A glutamate on one helix of macrophage migration inhibitory factor (MIF) from Kandleria lay among aromatic side chains of the starting nanobody. Around it, the target offered a mostly helical site where charged residues mingled with leucine, valine and alanine. Every structure and every effect on binding described here was computed, and none was measured.

The target sequence: MPFLRFTTNRTLTLQQDRKLKEAAGKVISLFPGKSERALMMHIEDNQIMYYQGDEQDAMYVDCKIYRHANKEERQAFTEALMDKVEEITAIPKSNIYLTIQEFDEFGFNGKLNG

The starting nanobody, 116 residues long: QVQLQESGGGLVQAGGSLRLSCAASGNILSNNYVGWYRQAPGKEREFVAGIFKGYTNYADSVKGRFTISRDNAKNTVYLQMNSLKPEDTAVYYCAAFIIKELEWYWGQGTQVTVSS

Here is the predicted structure of the unmutated complex.
């Protein structure tokens, strides 16, 4: 039960949206027991964003997962996804932030699990 | 296509040691995730150890006894298994997630049998 949100001030094409969806679905498999089948994602483009006090192209990736991943899995996930965001959007990795939150409790399928 | 080959399995007495090797075709291991997994008969495959660059981790059941390492010059990842127990008996698999491809590749497995 992973959730991914991509937030950017760029305008994304439908092709870029699709490529981000495809990349996220593959990269999430670095977390044991996670797959695209359970992935919910949200893409927010055309947002007002400032970085370093200026209007620069930027992307924030918010990753929320049920249970915990190991450090090496989180590291590999982060690097793989940042590489793909840069490849797909041309936003440089220096302008991409990513956070991972791990939850002991996660509501899905009508119940609080955990 | 990426091909992974495990070696070093066999029969060993409890308390003994084995070193498993995972060799890859091509220079693919230095910047990619590599993990060791095992599956005992009638059980689900489980994580044993993982390595990504300078980060390593271990399943609780093997911490302090097993060490994962990488030799980039040989394109090889090792699992040093010390103080082996009968419950370590399983088929051990090497797997890699190749970041440029976003794909998993698995070896065929090597049997480790620990006699009491």
């Amino acid at each position: 039960m992973p959730f991914l949100r991509f937030t950017t001030n760029r305008t994304l094409t439908l092709q870029q949206d699709r490529k981000l969806k495809e990349a996220a679905g593959k990269v999430i498999s670095l977390f044991p027991g996670k797959s695209e089948r359970a992935l919910m994602m949200h893409i927010e483009d055309n947002q007002i964003m400032y970085y370093q006090g200026d209007e620069q192209d930027a992307m924030y990736v918010d990753c929320k997962i049920y249970r915990h991943a190991n450090k090496e899995e989180r590291q590999a996930f982060t690097e793989a996804l940042m590489d793909k965001v840069e490849e797909i959007t041309a936003i440089p990795k220096s302008n991409i932030y990513l956070t991972i939150q791990e939850f002991d409790e996660f509501g899905f399928n009508g119940k609080l699990n955990g | 296509q990426v091909q992974l080959q495990e070696s070093g399995g066999g029969l060993v007495q409890a308390g003994g040691s084995l070193r498993l090797s995972c060799a890859a075709s091509g220079n693919i291991l230095s910047n990619n995730y590599v993990g060791w997994y095992r599956q005992a008969p009638g059980k689900e495959r489980e994580f044993v150890a993982g390595i990504f660059k300078g980060y390593t981790n271990y399943a609780d059941s093997v911490k302090g006894r097993f060490t994962i390492s990488r030799d980039n010059a040989k394109n090889t990842v090792y699992l040093q298994m010390n103080s082996l127990k009968p419950e370590d008996t399983a088929v051990y698999y090497c797997a890699a997630f190749i970041i440029k491809e976003l794909e998993w590749y698995w070896g065929q497995g090597t049997q480790v049998t620990v006699s009491s």

Numbering runs sequentially along each chain, without an antibody scheme. That central glutamate was the target's Glu72. A script chose substitutions in the nanobody, and each candidate was built on, and compared with, the current lead, which at first was the starting design.

## Arginine at 55

The first candidate carried p.Tyr55Arg in CDR2, where the tyrosine had rested against the target's Lys71, Glu72 and Gln75. It was a poorer predicted binder. The arginine formed a hydrogen bond to Gln75 but lost Glu72 and brought its positive charge close to Lys71. Repulsion and the loss of a broad ring probably outweighed the new bond.

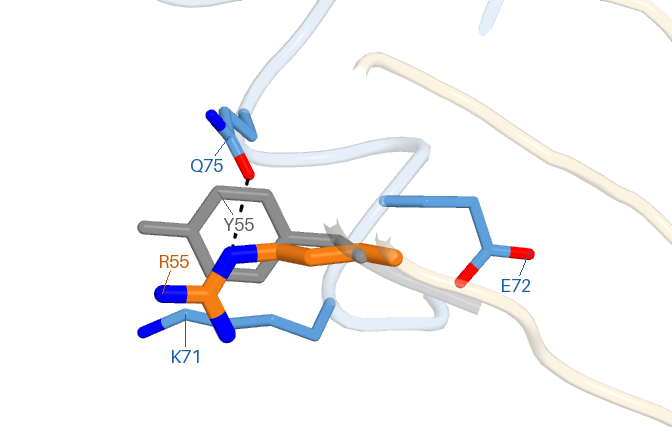
The p.Tyr55Arg substitution beside Lys71, Glu72 and Gln75, with the old side chain in gray, the new one in orange and target residues in blue. The close-ups each come from a single predicted structure, whose polar contacts are dashed; the description keeps to bonds found in a majority of the models.

## Methionine at 57

Also in CDR2, p.Asn57Met replaced an asparagine that touched and hydrogen-bonded to Asn70, a loop residue of the target. This made for a poorer predicted binder. Methionine reached both Asn70 and Glu72 on MIF, but the hydrogen bond was gone, suggesting that extra contact was a weak replacement for a polar partner.

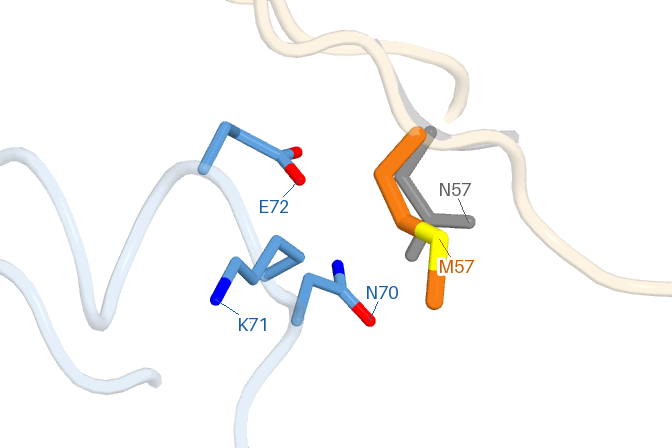
The p.Asn57Met substitution near target residues Asn70, Lys71 and Glu72.

## Arginine at 57

With p.Asn57Arg, the same partner of the target's Asn70 gave way to a long, charged side chain. The candidate was a far poorer predicted binder. Arginine lay against Asn70 and Glu72, with neither the hydrogen bond nor a salt bridge to the glutamate. It may have paid the cost of shedding water from its charge for little return.

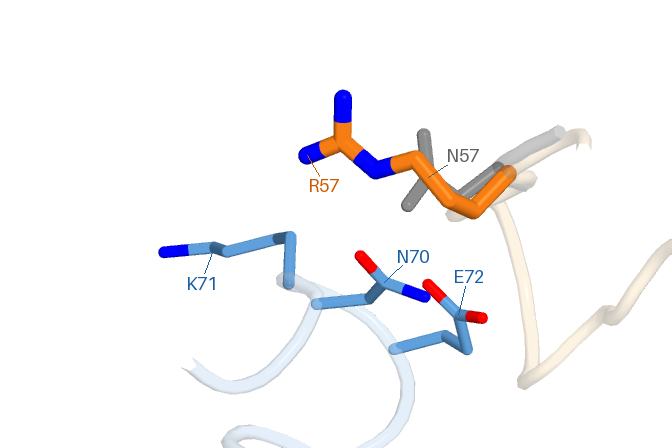
The p.Asn57Arg substitution near target residues Asn70, Lys71 and Glu72.

## Tyrosine at 53

The CDR2 lysine removed by p.Lys53Tyr had leaned on the target's Glu79 and formed a salt bridge with it. A poorer predicted binder resulted. Tyrosine kept the contact and made a hydrogen bond to Glu79, which the nanobody's Ile99 now touched too. Apparently these neutral interactions did not make up for the charge pair.

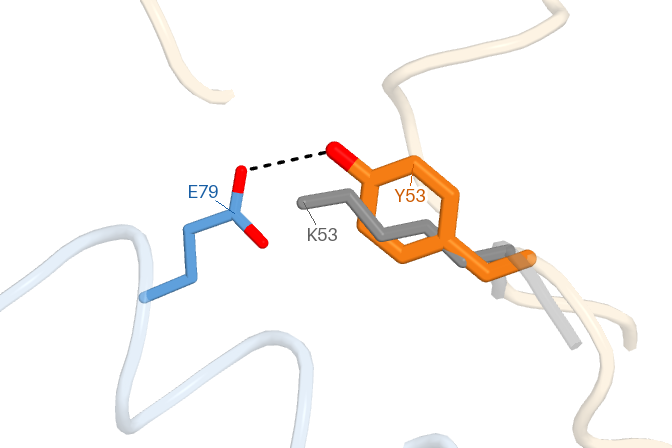
The p.Lys53Tyr substitution next to the target's Glu79.

## Positions 33, 56 and 100

This candidate combined p.Tyr33Arg, p.Thr56Ser and p.Lys100Arg, one in each CDR. Tyr33 had covered the target's Leu30, Glu72, Glu73 and Ala76, while Thr56 only grazed Glu72 and Lys100 only grazed Lys84. Together they produced a far poorer predicted binder.

The nanobody shifted on the target. Its Arg33 formed a salt bridge with MIF's Glu73, hydrogen-bonded to the backbone of Leu30, and touched Leu30 and Pro32, while its Ser56 and Arg100 had no lasting contacts. The framework picked up interactions, including a salt bridge from Glu44 to the target's Arg37. However, the binder's Phe52 slid from the target's Gln75 and Glu79 toward Glu73, and its Lys53 lost the bridge to Glu79. That disruption of CDR2 plausibly explained the outcome, though no single substitution could be blamed.

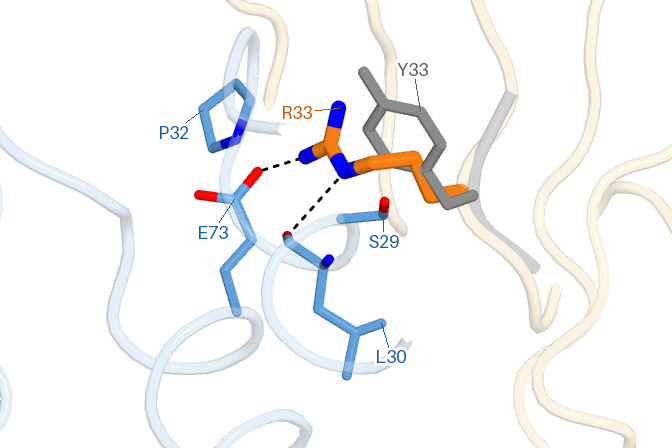
The p.Tyr33Arg substitution near target residues Ser29, Leu30, Pro32 and Glu73, with the old binder superimposed on the new pose.

## Glutamate at 58

Next came p.Tyr58Glu, at a CDR2 position with no consistent contact with MIF. The candidate was a better predicted binder and became the current lead. The glutamate made no consistent contact either, so the contacts left this gain unexplained.

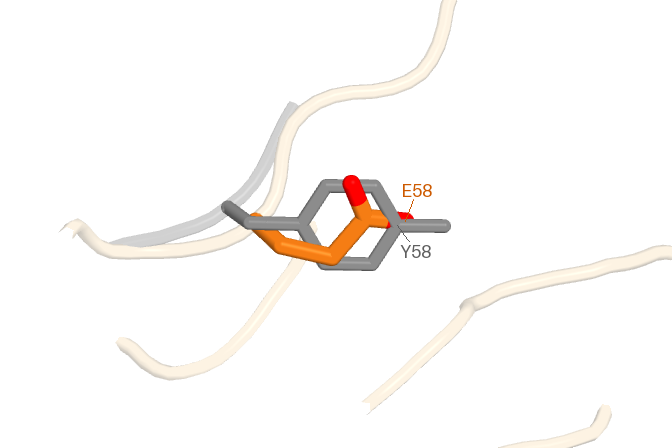
The p.Tyr58Glu substitution, with no target residue near enough to be drawn.

## Leucine at 52

In CDR2, p.Phe52Leu shrank a side chain that spanned the target's Glu72, Gln75, Ala76 and Glu79. What emerged was a far poorer predicted binder. Leucine held only Gln75 and Ala76, although the nanobody's Phe47 gained contact with MIF's Asn70, and its Ile99 with Glu79. The flat ring seemed to cover successive helical turns in a way that leucine could not.

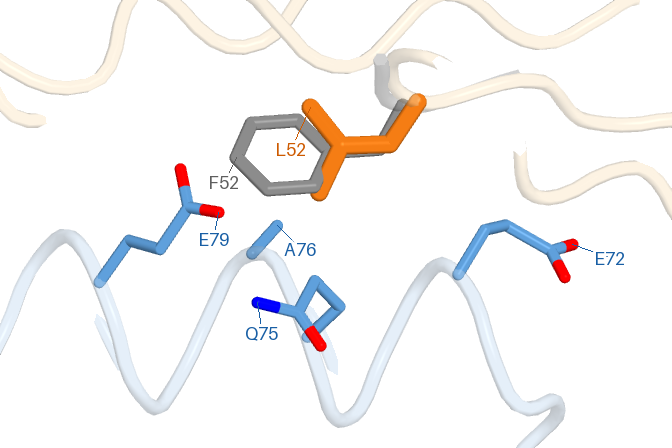
The p.Phe52Leu substitution against target residues Glu72, Gln75, Ala76 and Glu79.

## Threonine at 33

The substitution p.Tyr33Thr removed the CDR1 ring that lay over the target's Leu30, Glu72, Glu73 and Ala76. This candidate was a poorer predicted binder than the current lead. Threonine reached only Leu30. In CDR3, Phe97 took over from Leu102 in touching the target's Val27, and Lys100 gained a backbone hydrogen bond with the target's Lys84. Those adjustments probably could not replace the surface the tyrosine had covered.

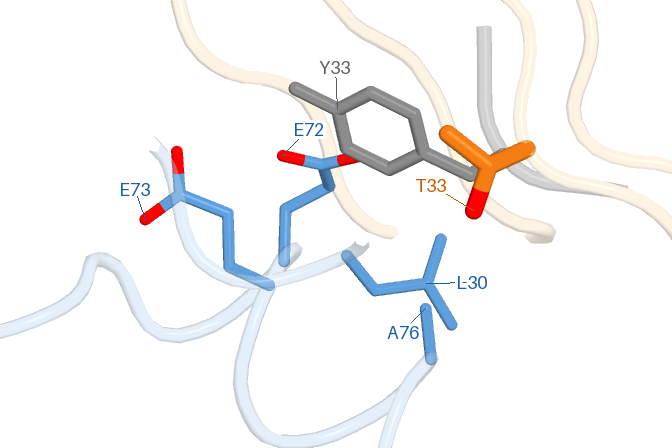
The p.Tyr33Thr substitution near target residues Leu30, Glu72, Glu73 and Ala76.

## Valine at 97

In the current lead, Phe97 of CDR3 pressed against the target's Lys26 and Leu30. Shortening it with p.Phe97Val gave a far poorer predicted binder. The complex could not be modelled with confidence, so no new contacts could be assigned. The ring may have been needed to fill the space against Leu30 or to support its own loop.

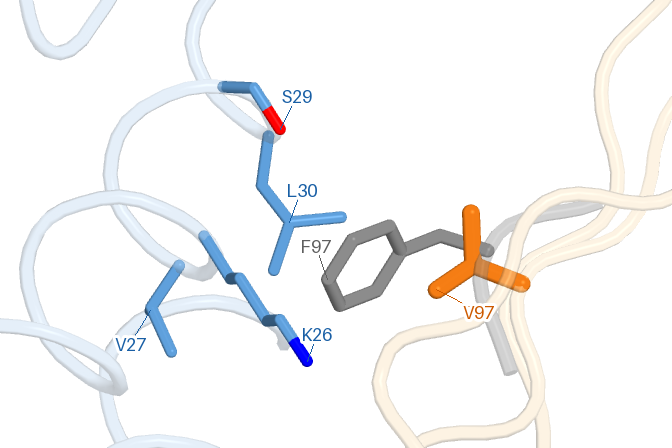
The p.Phe97Val substitution near target residues Lys26, Val27, Ser29 and Leu30.

## Serine at 56

Here p.Thr56Ser appeared alone, trimming a methyl group from a CDR2 residue that just brushed the target's Glu72. A better predicted binder came of it, and took over as the current lead. Serine brushed Glu72 just as lightly, so the contacts offered no reason. The result did suggest that this substitution had not caused the decline in the earlier combination.

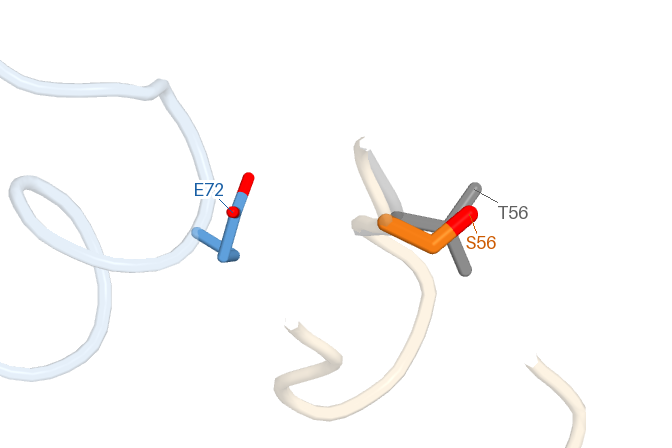
The p.Thr56Ser substitution near the target's Glu72.

## Histidine at 57

The substitution p.Asn57His revisited the residue hydrogen-bonded to the target's Asn70. The candidate was a comparable predicted binder, and the current lead stayed. Histidine preserved both the bond and the contact with Asn70. Set beside methionine and arginine, it supported the idea that this polar link mattered.

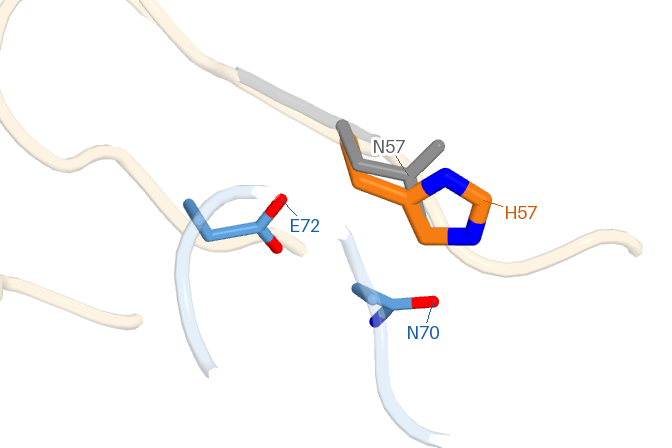
The p.Asn57His substitution beside target residues Asn70 and Glu72.

## Positions 29, 57 and 99

This candidate brought together p.Leu29Val, p.Asn57Ser and p.Ile99Leu. The binder's Leu29, in CDR1, had no regular contact with MIF, its Asn57 bonded to the target's Asn70, and its Ile99, in CDR3, touched the target's Ala80. The combination was a better predicted binder, and all three substitutions passed into the current lead.

Val29 stayed clear of the target. Ser57 kept the interactions with MIF's Asn70 and added a hydrogen bond to Glu72, while Leu99 touched Glu79 as well as Ala80. A small hydroxyl linking neighboring polar groups and a differently branched hydrocarbon could each have helped, but their effects were not separated.

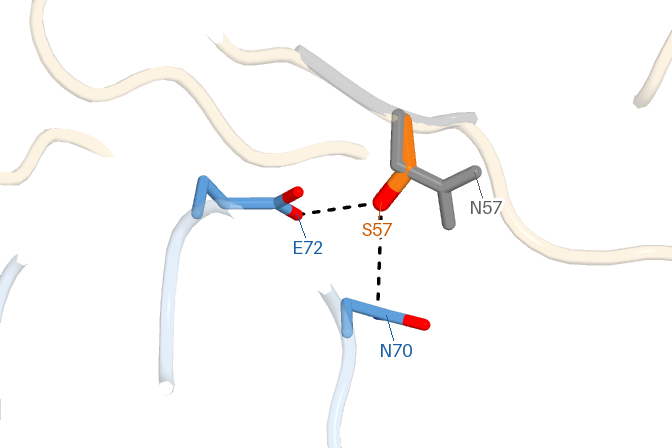
The p.Asn57Ser substitution beside target residues Asn70 and Glu72.

## Positions 30, 57 and 99

The substitution p.Ser30Lys came with two reversions, p.Ser57Asn and p.Leu99Ile. The binder's Ser30 had no persistent target contact, its Ser57 bonded to MIF's Asn70 and Glu72, and its Leu99 lay on Glu79 and Ala80. The result was a poorer predicted binder.

Lys30 found no partner. Asn57 kept the bond to the target's Asn70 but not to Glu72, and Ile99 touched Ala76 and Ala80 while losing Glu79. This fitted a benefit from Ser57, Leu99 or both, although the added lysine clouded the comparison.

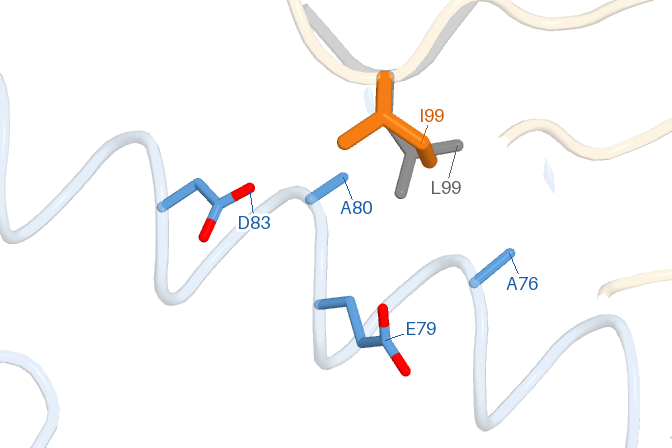
The p.Leu99Ile substitution near target residues Ala76, Glu79, Ala80 and Asp83.

## Positions 34, 57 and 99

Another candidate joined p.Val34Met, p.Ser57Asp and p.Leu99Met. Val34 in CDR1 had not engaged MIF in any stable way, whereas Ser57 bonded to the target's Asn70 and Glu72, and Leu99 touched its Glu79 and Ala80. Against the current lead, this was a poorer predicted binder.

Met34 remained out of contact, and Met99 added the target's Ala76. Asp57 still touched MIF's Asn70, but lost the hydrogen bonds and placed a negative charge near Glu72. That made the aspartate a plausible culprit, though not an isolated one.

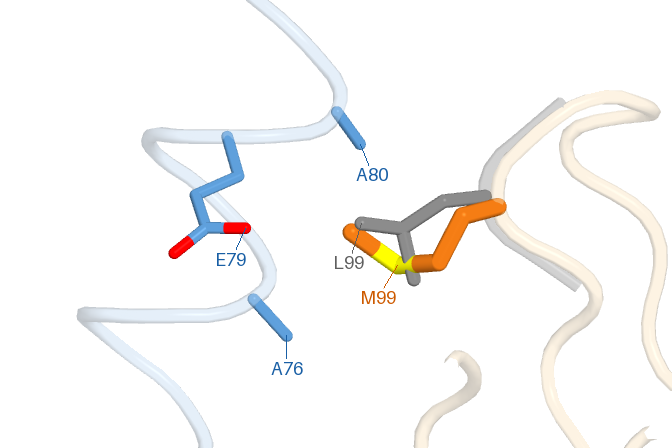
The p.Leu99Met substitution against target residues Ala76, Glu79 and Ala80.

## Positions 33, 57 and 103

The substitutions here were p.Tyr33His, p.Ser57Gln and p.Glu103Gln. In the current lead, Tyr33 lay on the target's Leu30, Glu72 and Glu73, Ser57 bonded to Asn70 and Glu72, and Glu103 of CDR3 formed a salt bridge with the target's Lys26. They yielded a far poorer predicted binder.

His33 kept MIF's Leu30 and hydrogen-bonded to Glu72, but lost Glu73. Gln57 touched Asn70 without bonding, and Gln103 no longer held on to the target. The binder's Tyr55 gained a hydrogen bond to the target's Gln75, probably too little to offset losses in all three CDRs, whose separate costs remained unknown.

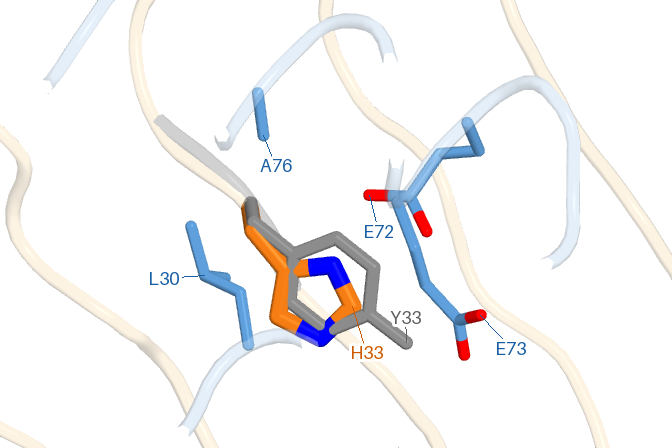
The p.Tyr33His substitution near target residues Leu30, Glu72, Glu73 and Ala76.

## Positions 33, 57 and 99

This time p.Tyr33Arg accompanied p.Ser57Asp and p.Leu99Met. The outgoing tyrosine covered the target's Leu30, Glu72 and Glu73, the serine bonded to Asn70 and Glu72, and the leucine touched Glu79 and Ala80. The candidate proved a poorer predicted binder.

Arg33 formed salt bridges with MIF's Glu72 and Glu73 and touched Leu30 and Ala76, and Met99 again added Ala76. But Asp57 made no hydrogen bonds, and the binder's Phe52 lost the target's Glu72. Since Asp57 and Met99 had already appeared in a poorer predicted binder, the arginine's own effect was unclear. Its salt bridges were not enough to lift this combination.

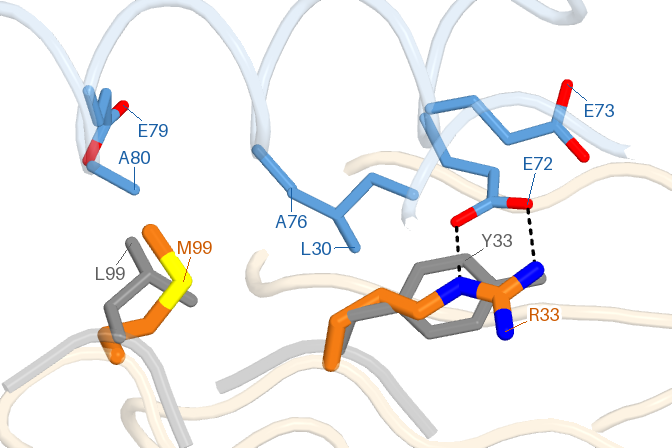
The p.Tyr33Arg and p.Leu99Met substitutions near target residues Leu30, Glu72, Glu73, Ala76, Glu79 and Ala80.

## Asparagine at 50

With p.Gly50Asn, a side chain appeared at a CDR2 position that had only skimmed the target's Glu72. The candidate was neither a better nor a poorer predicted binder to any clear degree, and was not kept. Asn50 touched Glu72 and hydrogen-bonded to the target's Asn70. The binder's Ser57 let go of Asn70, while it and Ser56 gained backbone hydrogen bonds with Glu72. The gains and losses seemed to cancel.

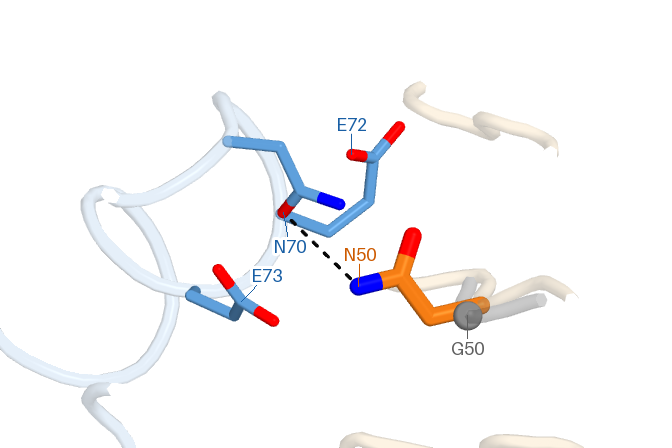
The p.Gly50Asn substitution near target residues Asn70, Glu72 and Glu73.

## Arginine at 50

The same glycine, with its faint contact to the target's Glu72, was replaced in p.Gly50Arg. This was a far poorer predicted binder. Arginine pressed against MIF's Asn70, Glu72 and Glu73 and formed a salt bridge with Glu73, while the binder's Ser57 no longer sat snugly against Asn70. A space that accepted asparagine may have been too tight for arginine.

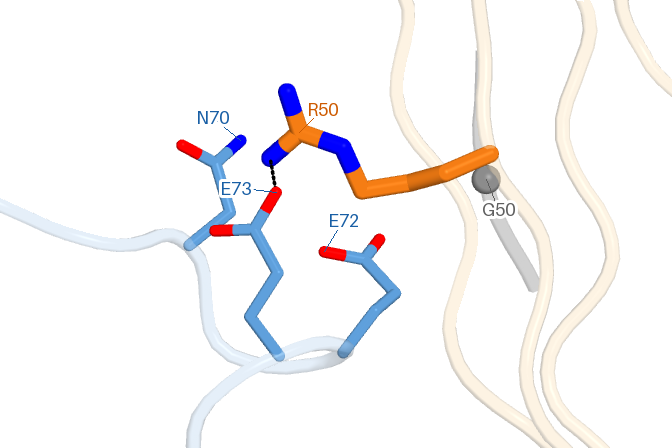
The p.Gly50Arg substitution near target residues Asn70, Glu72 and Glu73.

## Tyrosine at 56

The substitution p.Ser56Tyr put a large ring where serine had brushed the target's Glu72. It gave a similar predicted binder, leaving the current lead in place. Tyrosine hardly met Glu72 either, though the binder's Ser57 gained a backbone hydrogen bond with it. Position 56 probably sat too near the rim for added bulk to matter much.

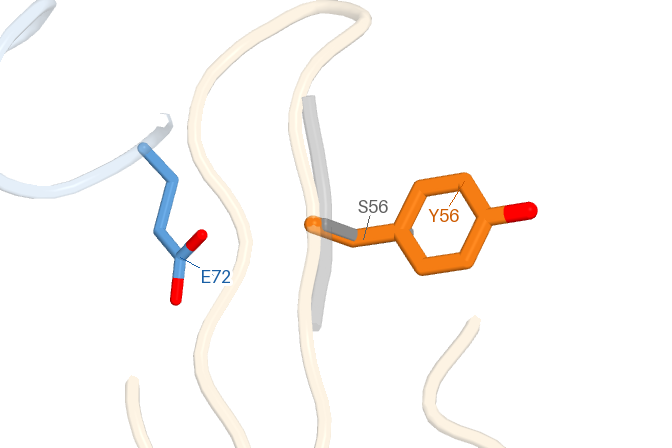
The p.Ser56Tyr substitution near the target's Glu72.

## What the predictions favored

The best design carried p.Leu29Val, p.Thr56Ser, p.Asn57Ser, p.Tyr58Glu and p.Ile99Leu. It was a far better predicted binder than the starting nanobody, with a confidently modelled interface.

Its sequence: QVQLQESGGGLVQAGGSLRLSCAASGNIVSNNYVGWYRQAPGKEREFVAGIFKGYSSEADSVKGRFTISRDNAKNTVYLQMNSLKPEDTAVYYCAAFILKELEWYWGQGTQVTVSS

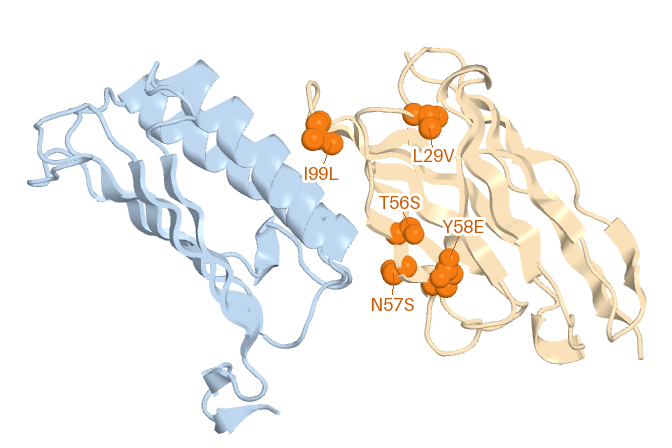
The final complex, with the target in pale blue, the binder in pale orange and side chains that differ from the start as orange spheres.

The predictions favored aromatic rings at the heart of the binder: Tyr33 over MIF's Leu30, Glu72 and Glu73, Phe52 along the helix from Glu72 to Glu79, Tyr55 against Lys71, Glu72 and Gln75, and Phe97 on Lys26 and Leu30. They also favored a positive charge at binder position 53, facing the target's Glu79. The bridge from the binder's Glu103 to the target's Lys26 persisted too, though it was never tested alone.

At binder position 57, the preference was for a compact, neutral side chain able to hydrogen-bond to MIF's Asn70, with serine also reaching Glu72. Leucine at 99 covered the target's Glu79 and Ala80. The binder's Leu102, on MIF's Ala23, Lys26, Val27 and Lys84, and its Trp104, on Ser29 and Leu30, completed the interface but were never varied. Glu58 and Ser56 in the binder were favored for reasons the contacts did not reveal.

The predictions argued against shrinking the rings, giving up the polar link to the target's Asn70, or placing like charges beside its Lys71 or Glu72. Despite the site's glutamates, they also discouraged adding arginine: every candidate that did so was a poorer predicted binder, even when it formed new salt bridges.